# Side-chain changes in an antibody Fv designed against FlaF

The target is the flagellar biosynthesis regulatory protein FlaF from a Rhodospirillaceae bacterium: MTPVQGYNKANFVTSSERQLEAQALTHVALLMNQALIANDRDALVGMVTLNNRLWLFFYSQIESKQVILPPDVEKNIVNLVAYIMKVAPMAFSGDVNTIRSLVSINHHIAAGLSEGPADDARPSESATLSVGLSA

The starting antibody Fv, numbered sequentially along each chain, is: VH: QVQLKQSGPGLVAPSQSLSITCTVSGFSLRFNFISWVRQPPGKGLEWLGVIWAEDYGLYNSALKSRLTISKDNSKSQVFLKMNSLQSEDTARYYCASHNSFFGGMDYWGQGTSVTVSA VL: DVLMTQSPLSLPVSLGDQASISCRSSQSLLFFNGNNFLEWYLQKPGQSPKLLIYKASNRFSGVPNRFSGSGSGTDFTLKISRVEAEDLGVYYCFQDLHMPPTFGGGTKLEIK

The predicted pose of the binder on its target:
């Protein structure tokens, strides 16, 4: 076991670090949207990059079995990550519809984290984000 | 355990092409990303690019016309290809993985020393 | 591109000394809630770079307590409270908030 993997496991359970990473979804969505409105291509590339990093981190927690989710929820999260990675070239090129889709995804997941599992449109997405690790 | 192992030629003739393979283990390459960094002898580190999808990456603008980064998720391999090599491309080339949203390049390959003979 | 300026370029020390290395960025690296996307790397002679500090002040796993990072926004400092022989090498700061990611020019920590 490498020091990095030991570090990630040791920090997995801190609720303040989980909350910080969960809050990042809303902030990255805001910055992507602001960059889109301002026509700021450098900012847009940077914020889409941060969004990709955040979602890849969430996926790594599922893949490493540090998070056990209901099968339907896990499949939905994996599909979202796959979508985000697949559309990355269009997002980096500044495609408006793609950027708005990424913003919407982040807002829906963040809303589930803030209000709990009252949203029946996206069951249990908040569970994945609440167990995400800060590293 | 996470490892990045590099392979590729060490001596390259001018105007030829460089190809380096970075083989990863200990994590899934499918939804992780790898950056490439080089270091000319006695000089500092230069970021070359990052790979997001199997045939899509972002590149250092100075090298963009000559540089291609790609990956094969099923083989857990990332590839660096660079054309039209010149003596200034003599350097040690590293691949490195990113571990989290707030973290940096936590795992590095051993590096591949590339000499472009004059 | 974000310019990362390190000082000094060379830092001769005696073993046991304190060392302080400065890094300044041309744009703010502050994200939200006080988090800065600033990392420090050490490259010992003949080795690959190794991550020391992330988020400006968080030590990477296995990094001794004598290393500490501080700063926010555009000004950052790496301190070594008591330099040991294994600390010798070149230190690089690095930002990856703004694309493209960029390294500082390096600071060589060496024996007087």
């Amino acid at each position: 076991m490498t020091p990095v993997q030991g570090y990630n496991k040791a920090n997995f359970v801190t609720s303040s670090e989980r909350q910080l990473e969960a809050q990042a979804l809303t902030h990255v969505a805001l910055l992507m949207n602001q960059a889109l409105i301002a026509n700021d291509r450098d900012a847009l590339v940077g914020m889409v990059t941060l969004n990709n990093r955040l979602w890849l981190f969430f996926y790594s927690q599922i893949e490493s079995k540090q998070v056990i989710l209901p099968p339907d929820v896990e499949k939905n999260i994996v599909n979202l990550v796959a979508y985000i990675m697949k559309v990355a070239p269009m997002a980096f090129s500044g495609d408006v519809n793609t950027i708005r889709s990424l913003v919407s995804i982040n807002h829906h997941i963040a809303a589930g984290l803030s209000e709990g599992p009252a949203d029946d449109a996206r069951p249990s997405e908040s569970a994945t984000l609440s167990v995400g690790l800060s590293a | 355990q996470v490892q990045l192992k590099q392979s590729g030629p060490g001596l390259v003739a001018p105007s030829q092409s460089l190809s380096i393979t970075c083989t990863v283990s200990g994590f899934s390459l499918r939804f992780n990303f790898i950056s490439w960094v080089r270091q000319p002898p006695g000089k500092g580190l230069e970021w070359l690019g990052v790979i997001w999808a199997e045939d899509y990456g972002l590149y250092n603008s100075a090298l963009k016309s000559r540089l291609t980064i790609s990956k094969d998720n099923s083989k857990s391999q990332v590839f660096l290809k660079m054309n039209s090599l010149q003596s200034e491309d003599t350097a040690r080339y590293y691949c490195a993985s990113h571990n989290s949203f707030f973290g940096g390049m936590d795992y590095w390959g051993q590096g591949t020393s590339v000499t472009v003979s004059a | 591109d974000v310019l990362m300026t390190q000082s000094p370029l060379s830092l001769p020390v005696s073993l046991g000394d304190q060392a302080s290395i400065s890094c300044r960025s041309s744009q703010s690296l502050l994200f939200f809630n006080g988090n800065n996307f600033l990392e420090w790397y050490l490259q010992k002679p003949g080795q690959s770079p190794k991550l020391l500090i992330y988020k400006a002040s968080n030590r990477f796993s296995g990094v001794p307590n004598r290393f500490s990072g501080s700063g926010s926004g555009t000004d950052f400092t790496l301190k070594i409270s008591r330099v040991e022989a294994e600390d010798l090498g070149v230190y690089y700061c690095f930002q990856d908030l703004h694309m493209p990611p960029t390294f500082g020019g390096g600071t060589k920590l060496e024996i007087k």

Every structure here is a prediction, and every binding outcome is inferred from those structures rather than measured.

## 1. Heavy-chain Y56L with light-chain F31L

The first design combines heavy-chain Y56L in CDR-H2 with light-chain F31L in CDR-L1, and is expected to be a much weaker binder than its parent, the starting Fv. In the parent, heavy-chain Tyr56 rests against FlaF Pro89 and Phe92, while light-chain Phe31 covers FlaF His27, Leu31 and Leu50. With both rings replaced, the Fv cannot be placed reliably on the target. This design alone does not separate the two effects.

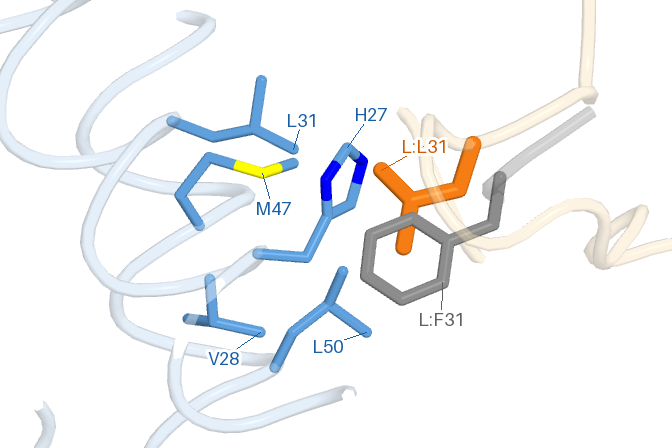
Light-chain F31L is overlaid on the parent's pose, with the old side chain gray, the new one orange, and FlaF residues including His27, Leu31 and Leu50 blue. Only one of the repeated predictions is pictured each time, with dashes for its possible hydrogen bonds; some don't hold up in repeat predictions, and the text doesn't count them.

## 2. Heavy-chain Y56L

With heavy-chain Y56L alone, predicted binding is greatly reduced. No dependable binding mode emerges once Tyr56 is removed from FlaF Pro89 and Phe92. Aromatic rings stack well against both proline and phenylalanine, so this patch probably needs a broad, flat partner that leucine, although hydrophobic, cannot supply.

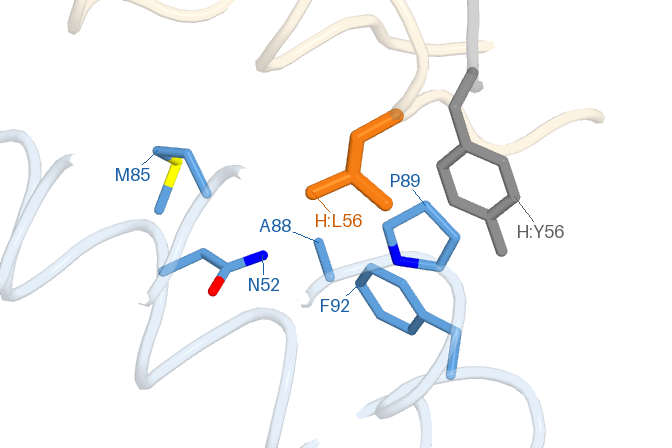
Heavy-chain Y56L is superimposed on the parent's pose beside FlaF Met85, Pro89 and Phe92.

## 3. Light-chain F31L

Light-chain F31L alone underperforms the parent in silico, though less severely than heavy-chain Y56L. The placement of the Fv is again uncertain. Phenylalanine spans FlaF His27, Leu31 and Leu50, and the smaller leucine plausibly covers too little of this helical surface. The starting Fv remains the parent.

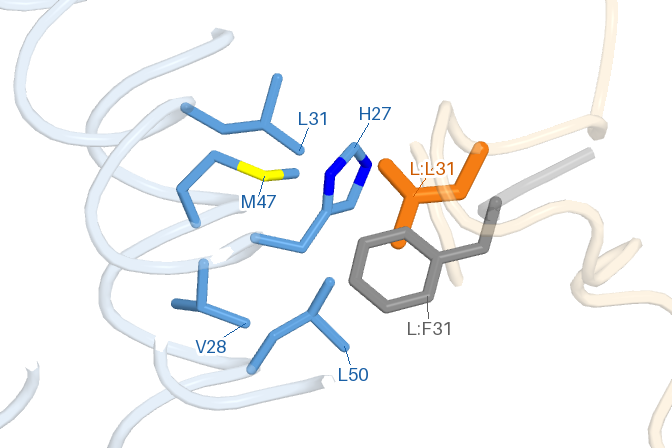
Light-chain F31L appears in the parent's pose with FlaF His27, Val28, Leu31, Met47 and Leu50.

## 4. Light-chain P101Y

Light-chain P101Y, in CDR-L3, is predicted to be beneficial. Proline makes no consistent contact with the target, whereas tyrosine forms a hydrogen bond to FlaF Arg53. That arginine already makes a salt bridge with light-chain Asp96, so the longer, polar-tipped side chain appears to extend an existing network. Light-chain Phe31 also gains a contact with FlaF Val28. This design becomes the parent.

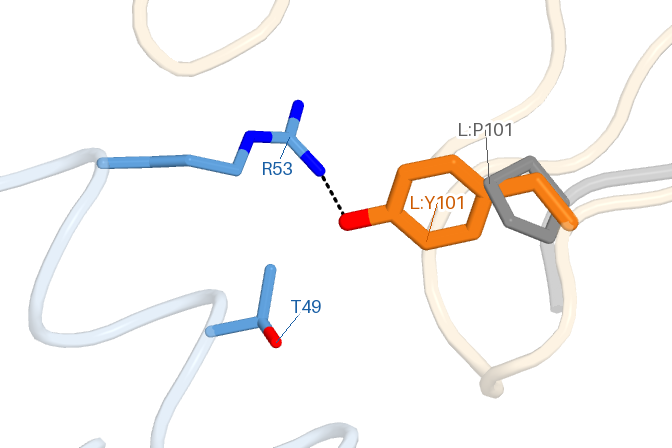
Light-chain P101Y is shown with FlaF Thr49 and Arg53.

## 5. Heavy-chain W52Q with L58F

Two CDR-H2 changes, heavy-chain W52Q and L58F, together improve predicted binding. Trp52 lies against FlaF Thr49, Asn52 and Phe92; the glutamine replacing it stays against Thr49 and hydrogen-bonds to both Thr49 and Asn52. At heavy-chain position 58, phenylalanine meets FlaF Val45 and Phe92, as leucine does. Elsewhere, heavy-chain Phe33 picks up FlaF Asn52, light-chain Met99 picks up FlaF Thr49, and heavy-chain Phe31 loses FlaF Ala82.

An amide may suit the polar pair, and a ring may better fill the neighbouring hydrophobic patch, but neither change can be credited alone. Both are carried forward.

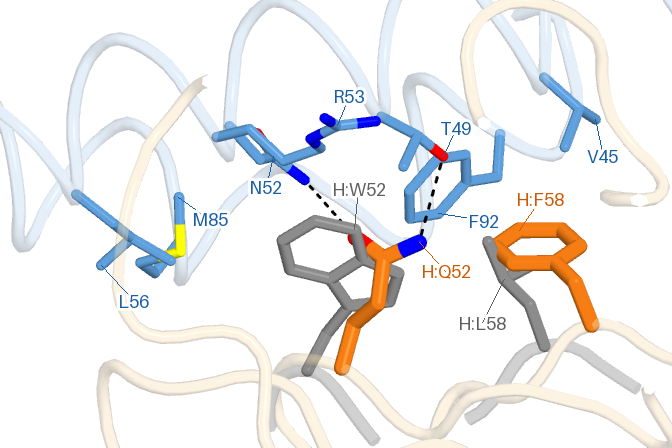
Heavy-chain W52Q and L58F are shown with FlaF Val45, Thr49, Asn52 and Phe92.

## 6. Light-chain F31L

Applied to the updated parent, light-chain F31L is predicted to be strongly deleterious. Phe31 now touches FlaF Ala24, His27, Val28, Leu31 and Leu50, with a backbone hydrogen bond to His27, while the leucine variant has no well-defined position on the target. The penalty exceeds that in design 3, perhaps because the ring now supports a wider patch.

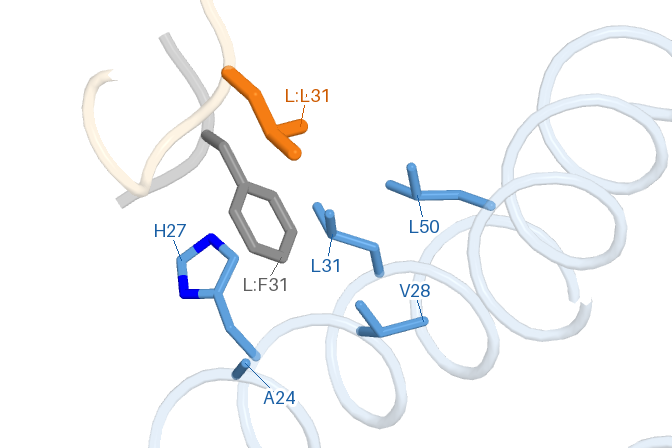
Light-chain F31L is drawn among FlaF Ala24, His27, Val28, Leu31 and Leu50.

## 7. Light-chain L97F

The design carrying light-chain L97F, in CDR-L3, is expected to be a stronger binder. Leucine only grazes FlaF Met47 and Leu50, whereas phenylalanine sits firmly against both and also reaches FlaF Leu31. The larger side chain probably fills hydrophobic space that leucine leaves open. Light-chain Phe32 loses a contact with FlaF Leu20, but the balance is favourable and this design becomes the parent.

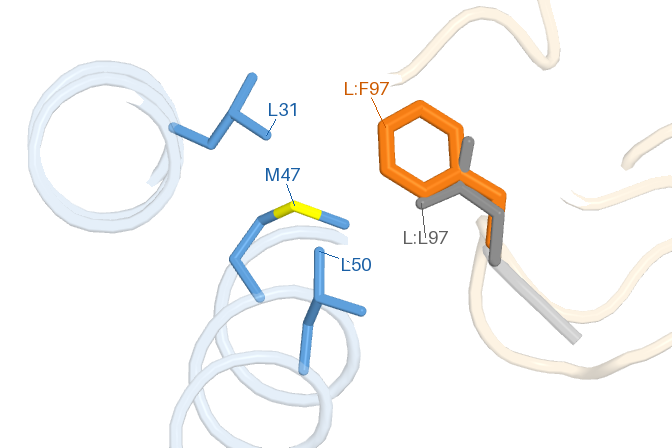
Light-chain L97F is shown with FlaF Leu31, Met47 and Leu50.

## 8. Heavy-chain Y56L

In this background, heavy-chain Y56L underperforms in silico by a wide margin. Tyrosine's contacts with FlaF Pro89 and Phe92 disappear, and leucine finds no stable partner. The Fv shifts, and heavy-chain Gln52 loses a contact it makes with FlaF Phe92 in the parent. The accumulated changes therefore do not compensate for the ring, which seems to help position CDR-H2.

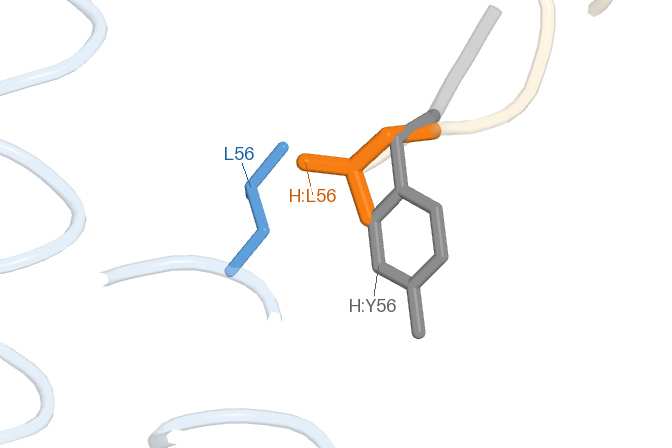
Heavy-chain Y56L is shown with FlaF Leu56, the parent being overlaid on the new pose.

## 9. Heavy-chain Y56L with light-chain F31L

Pairing heavy-chain Y56L with light-chain F31L in the current parent sharply reduces predicted binding. The Fv adopts a different pose. Heavy-chain residue 56 moves from FlaF Pro89 and Phe92 to Thr49 and Arg53, while light-chain residue 31 leaves the patch around FlaF His27 for Asn79 and Tyr83. These new contacts most likely reflect the loss of the original binding mode, and they do not make up for it.

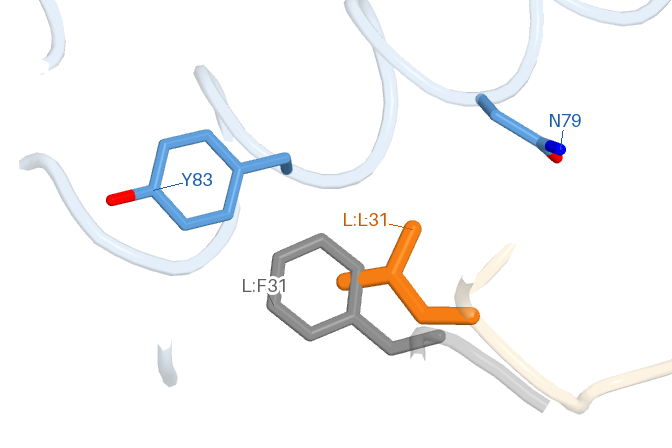
Light-chain F31L is shown with FlaF Asn79 and Tyr83, the parent being overlaid on the new pose.

## 10. Light-chain F31L

Made alone in the same parent, light-chain F31L is expected to give a much weaker binder. The ring's contacts with FlaF Ala24, His27, Val28, Leu31 and Leu50 give way to an uncertain arrangement of the complex. Although light-chain Phe97 now also touches FlaF Leu31 and Leu50, it apparently cannot stand in for Phe31.

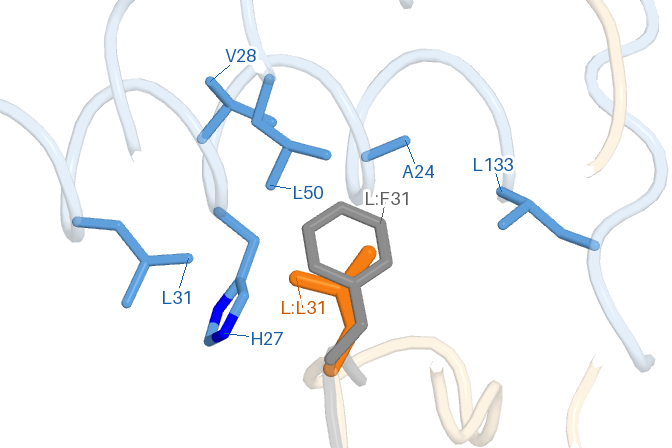
Light-chain F31L is laid onto the parent's pose near FlaF Ala24, His27, Val28, Leu31 and Leu50.

## 11. Light-chain F37Y

Light-chain F37Y, in CDR-L1, is predicted to be highly deleterious. Phe37 lies against FlaF Leu50, and with tyrosine there the complex is no longer modelled reliably. The residues differ only by a hydroxyl, which may be crowded or buried without a hydrogen-bond partner, although the contacts do not establish the cause.

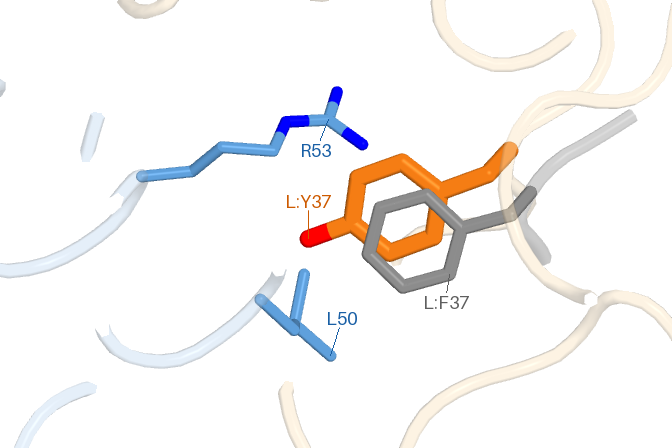
Light-chain F37Y is drawn beside FlaF Leu50 and Arg53.

## 12. Light-chain F31W with F32M

Predicted binding is much reduced when light-chain F31W and F32M are introduced together. In the parent, these adjacent CDR-L1 rings share FlaF Ala24 and His27, with Phe32 also touching FlaF Gln23. The variant yields no trustworthy pose. Tryptophan may be too bulky, or methionine too flexible to replace a ring, but their separate effects are unknown.

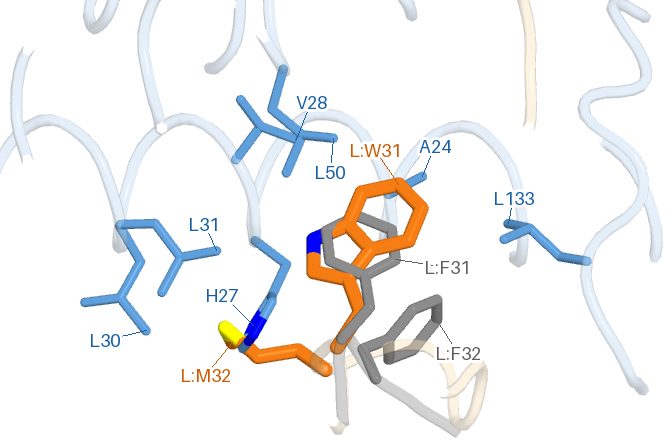
Light-chain F31W and F32M are overlaid on the parent's pose near FlaF Ala24, His27, Leu31 and Leu50.

## 13. Light-chain F32R

The light-chain F32R design substantially underperforms the parent in silico. Phenylalanine lies across FlaF Gln23, Ala24 and His27, whereas arginine leaves the orientation of the Fv unresolved. None of those target residues is acidic, so the change probably sacrifices ring packing without gaining a complementary charge.

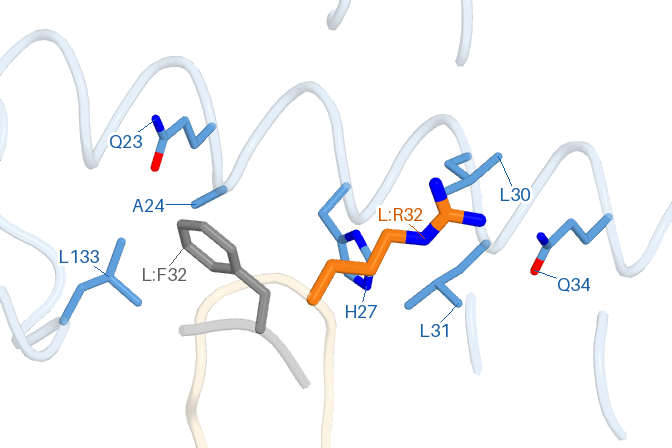
Light-chain F32R is superimposed on the parent's pose beside FlaF Gln23, Ala24 and His27.

## 14. Heavy-chain F31V

With heavy-chain F31V, in CDR-H1, the Fv is expected to be a far weaker binder. The parent's phenylalanine reaches FlaF Tyr59 and Glu63, but valine makes no lasting contact. The Fv shifts, and heavy-chain Tyr56 loses FlaF Pro89. Valine seems too short to hold this part of the interface, with consequences for the neighbouring loop.

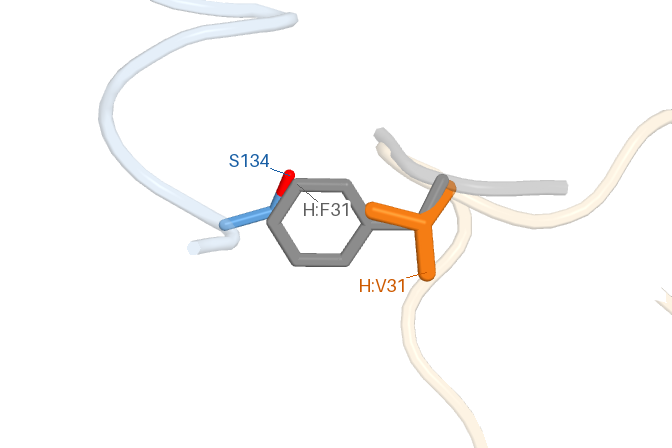
Heavy-chain F31V is shown with FlaF Ser134, the parent being overlaid on the new pose.

## 15. Light-chain N35E with F37Y

Together, the light-chain changes N35E and F37Y in CDR-L1 are predicted to be strongly deleterious. In the parent, Asn35 has no persistent target contact and Phe37 meets FlaF Leu50; the variant has no convincing placement. Because F37Y alone carries a large penalty, it could account for this result. Glutamate does not rescue it, and its own effect remains unknown.

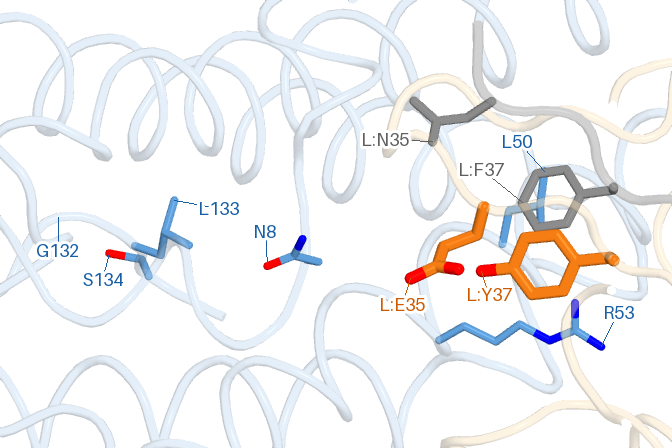
Light-chain N35E and F37Y are shown with FlaF residues including Leu50, Arg53 and Leu133.

## 16. Light-chain Y101L

Light-chain Y101L greatly reduces predicted binding. The hydrogen bond to FlaF Arg53 is lost, and leucine forms no regular contact in its place. A new contact between light-chain Met99 and FlaF Gly46 does not offset this. Since both proline and leucine underperform tyrosine, its advantage probably lies in reaching the arginine with a polar group.

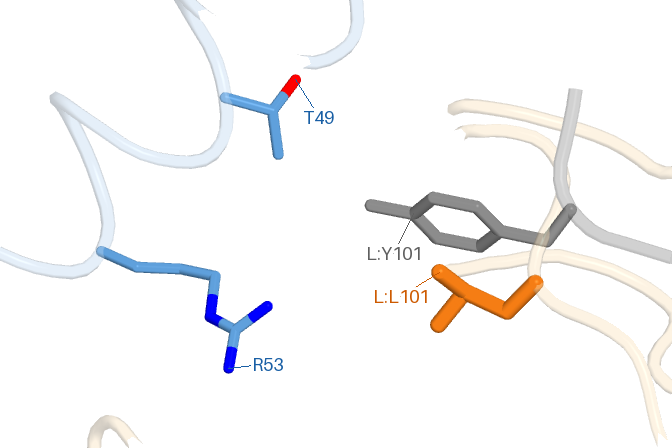
Light-chain Y101L is drawn with FlaF Thr49 and Arg53.

## The resulting Fv and what FlaF favours

Design 7 is the best overall and far outperforms the starting Fv in silico. It carries heavy-chain W52Q and L58F with light-chain L97F and P101Y.

Its sequence is: VH: QVQLKQSGPGLVAPSQSLSITCTVSGFSLRFNFISWVRQPPGKGLEWLGVIQAEDYGFYNSALKSRLTISKDNSKSQVFLKMNSLQSEDTARYYCASHNSFFGGMDYWGQGTSVTVSA VL: DVLMTQSPLSLPVSLGDQASISCRSSQSLLFFNGNNFLEWYLQKPGQSPKLLIYKASNRFSGVPNRFSGSGSGTDFTLKISRVEAEDLGVYYCFQDFHMPYTFGGGTKLEIK

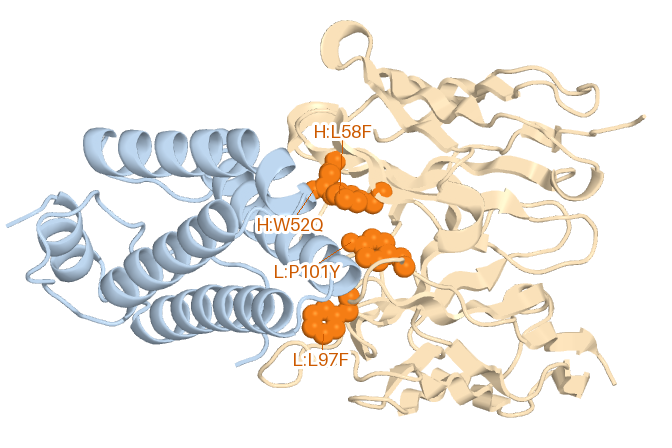
The whole final complex shows FlaF in pale blue and the Fv in pale orange, with side chains that differ from the start as orange spheres.

The predictions favour aromatic side chains spread across the FlaF helices. Light-chain Phe31 and Phe32 cover the surface around FlaF His27, while light-chain Phe37 and Phe97 meet FlaF Leu50. Heavy-chain Tyr56 rests on FlaF Pro89 and Phe92, and heavy-chain Phe31 on FlaF Tyr59 and Glu63.

Where the target is polar, the models favour hydrogen-bond partners. FlaF Arg53 engages light-chain Tyr101, along with light-chain Asp96 and heavy-chain Phe33 and Phe101, though these last three are never varied. Heavy-chain Gln52, bonded to FlaF Thr49 and Asn52, is favoured in combination with heavy-chain Phe58.

The predictions argue against exchanging the tested rings for smaller aliphatic residues, placing arginine at light-chain position 32, or adding a hydroxyl at light-chain position 37. Extra bulk is expected to help where a side chain falls short of a compatible partner, as at light-chain positions 97 and 101, whereas the tested phenylalanines and tyrosines already seated on FlaF are best retained.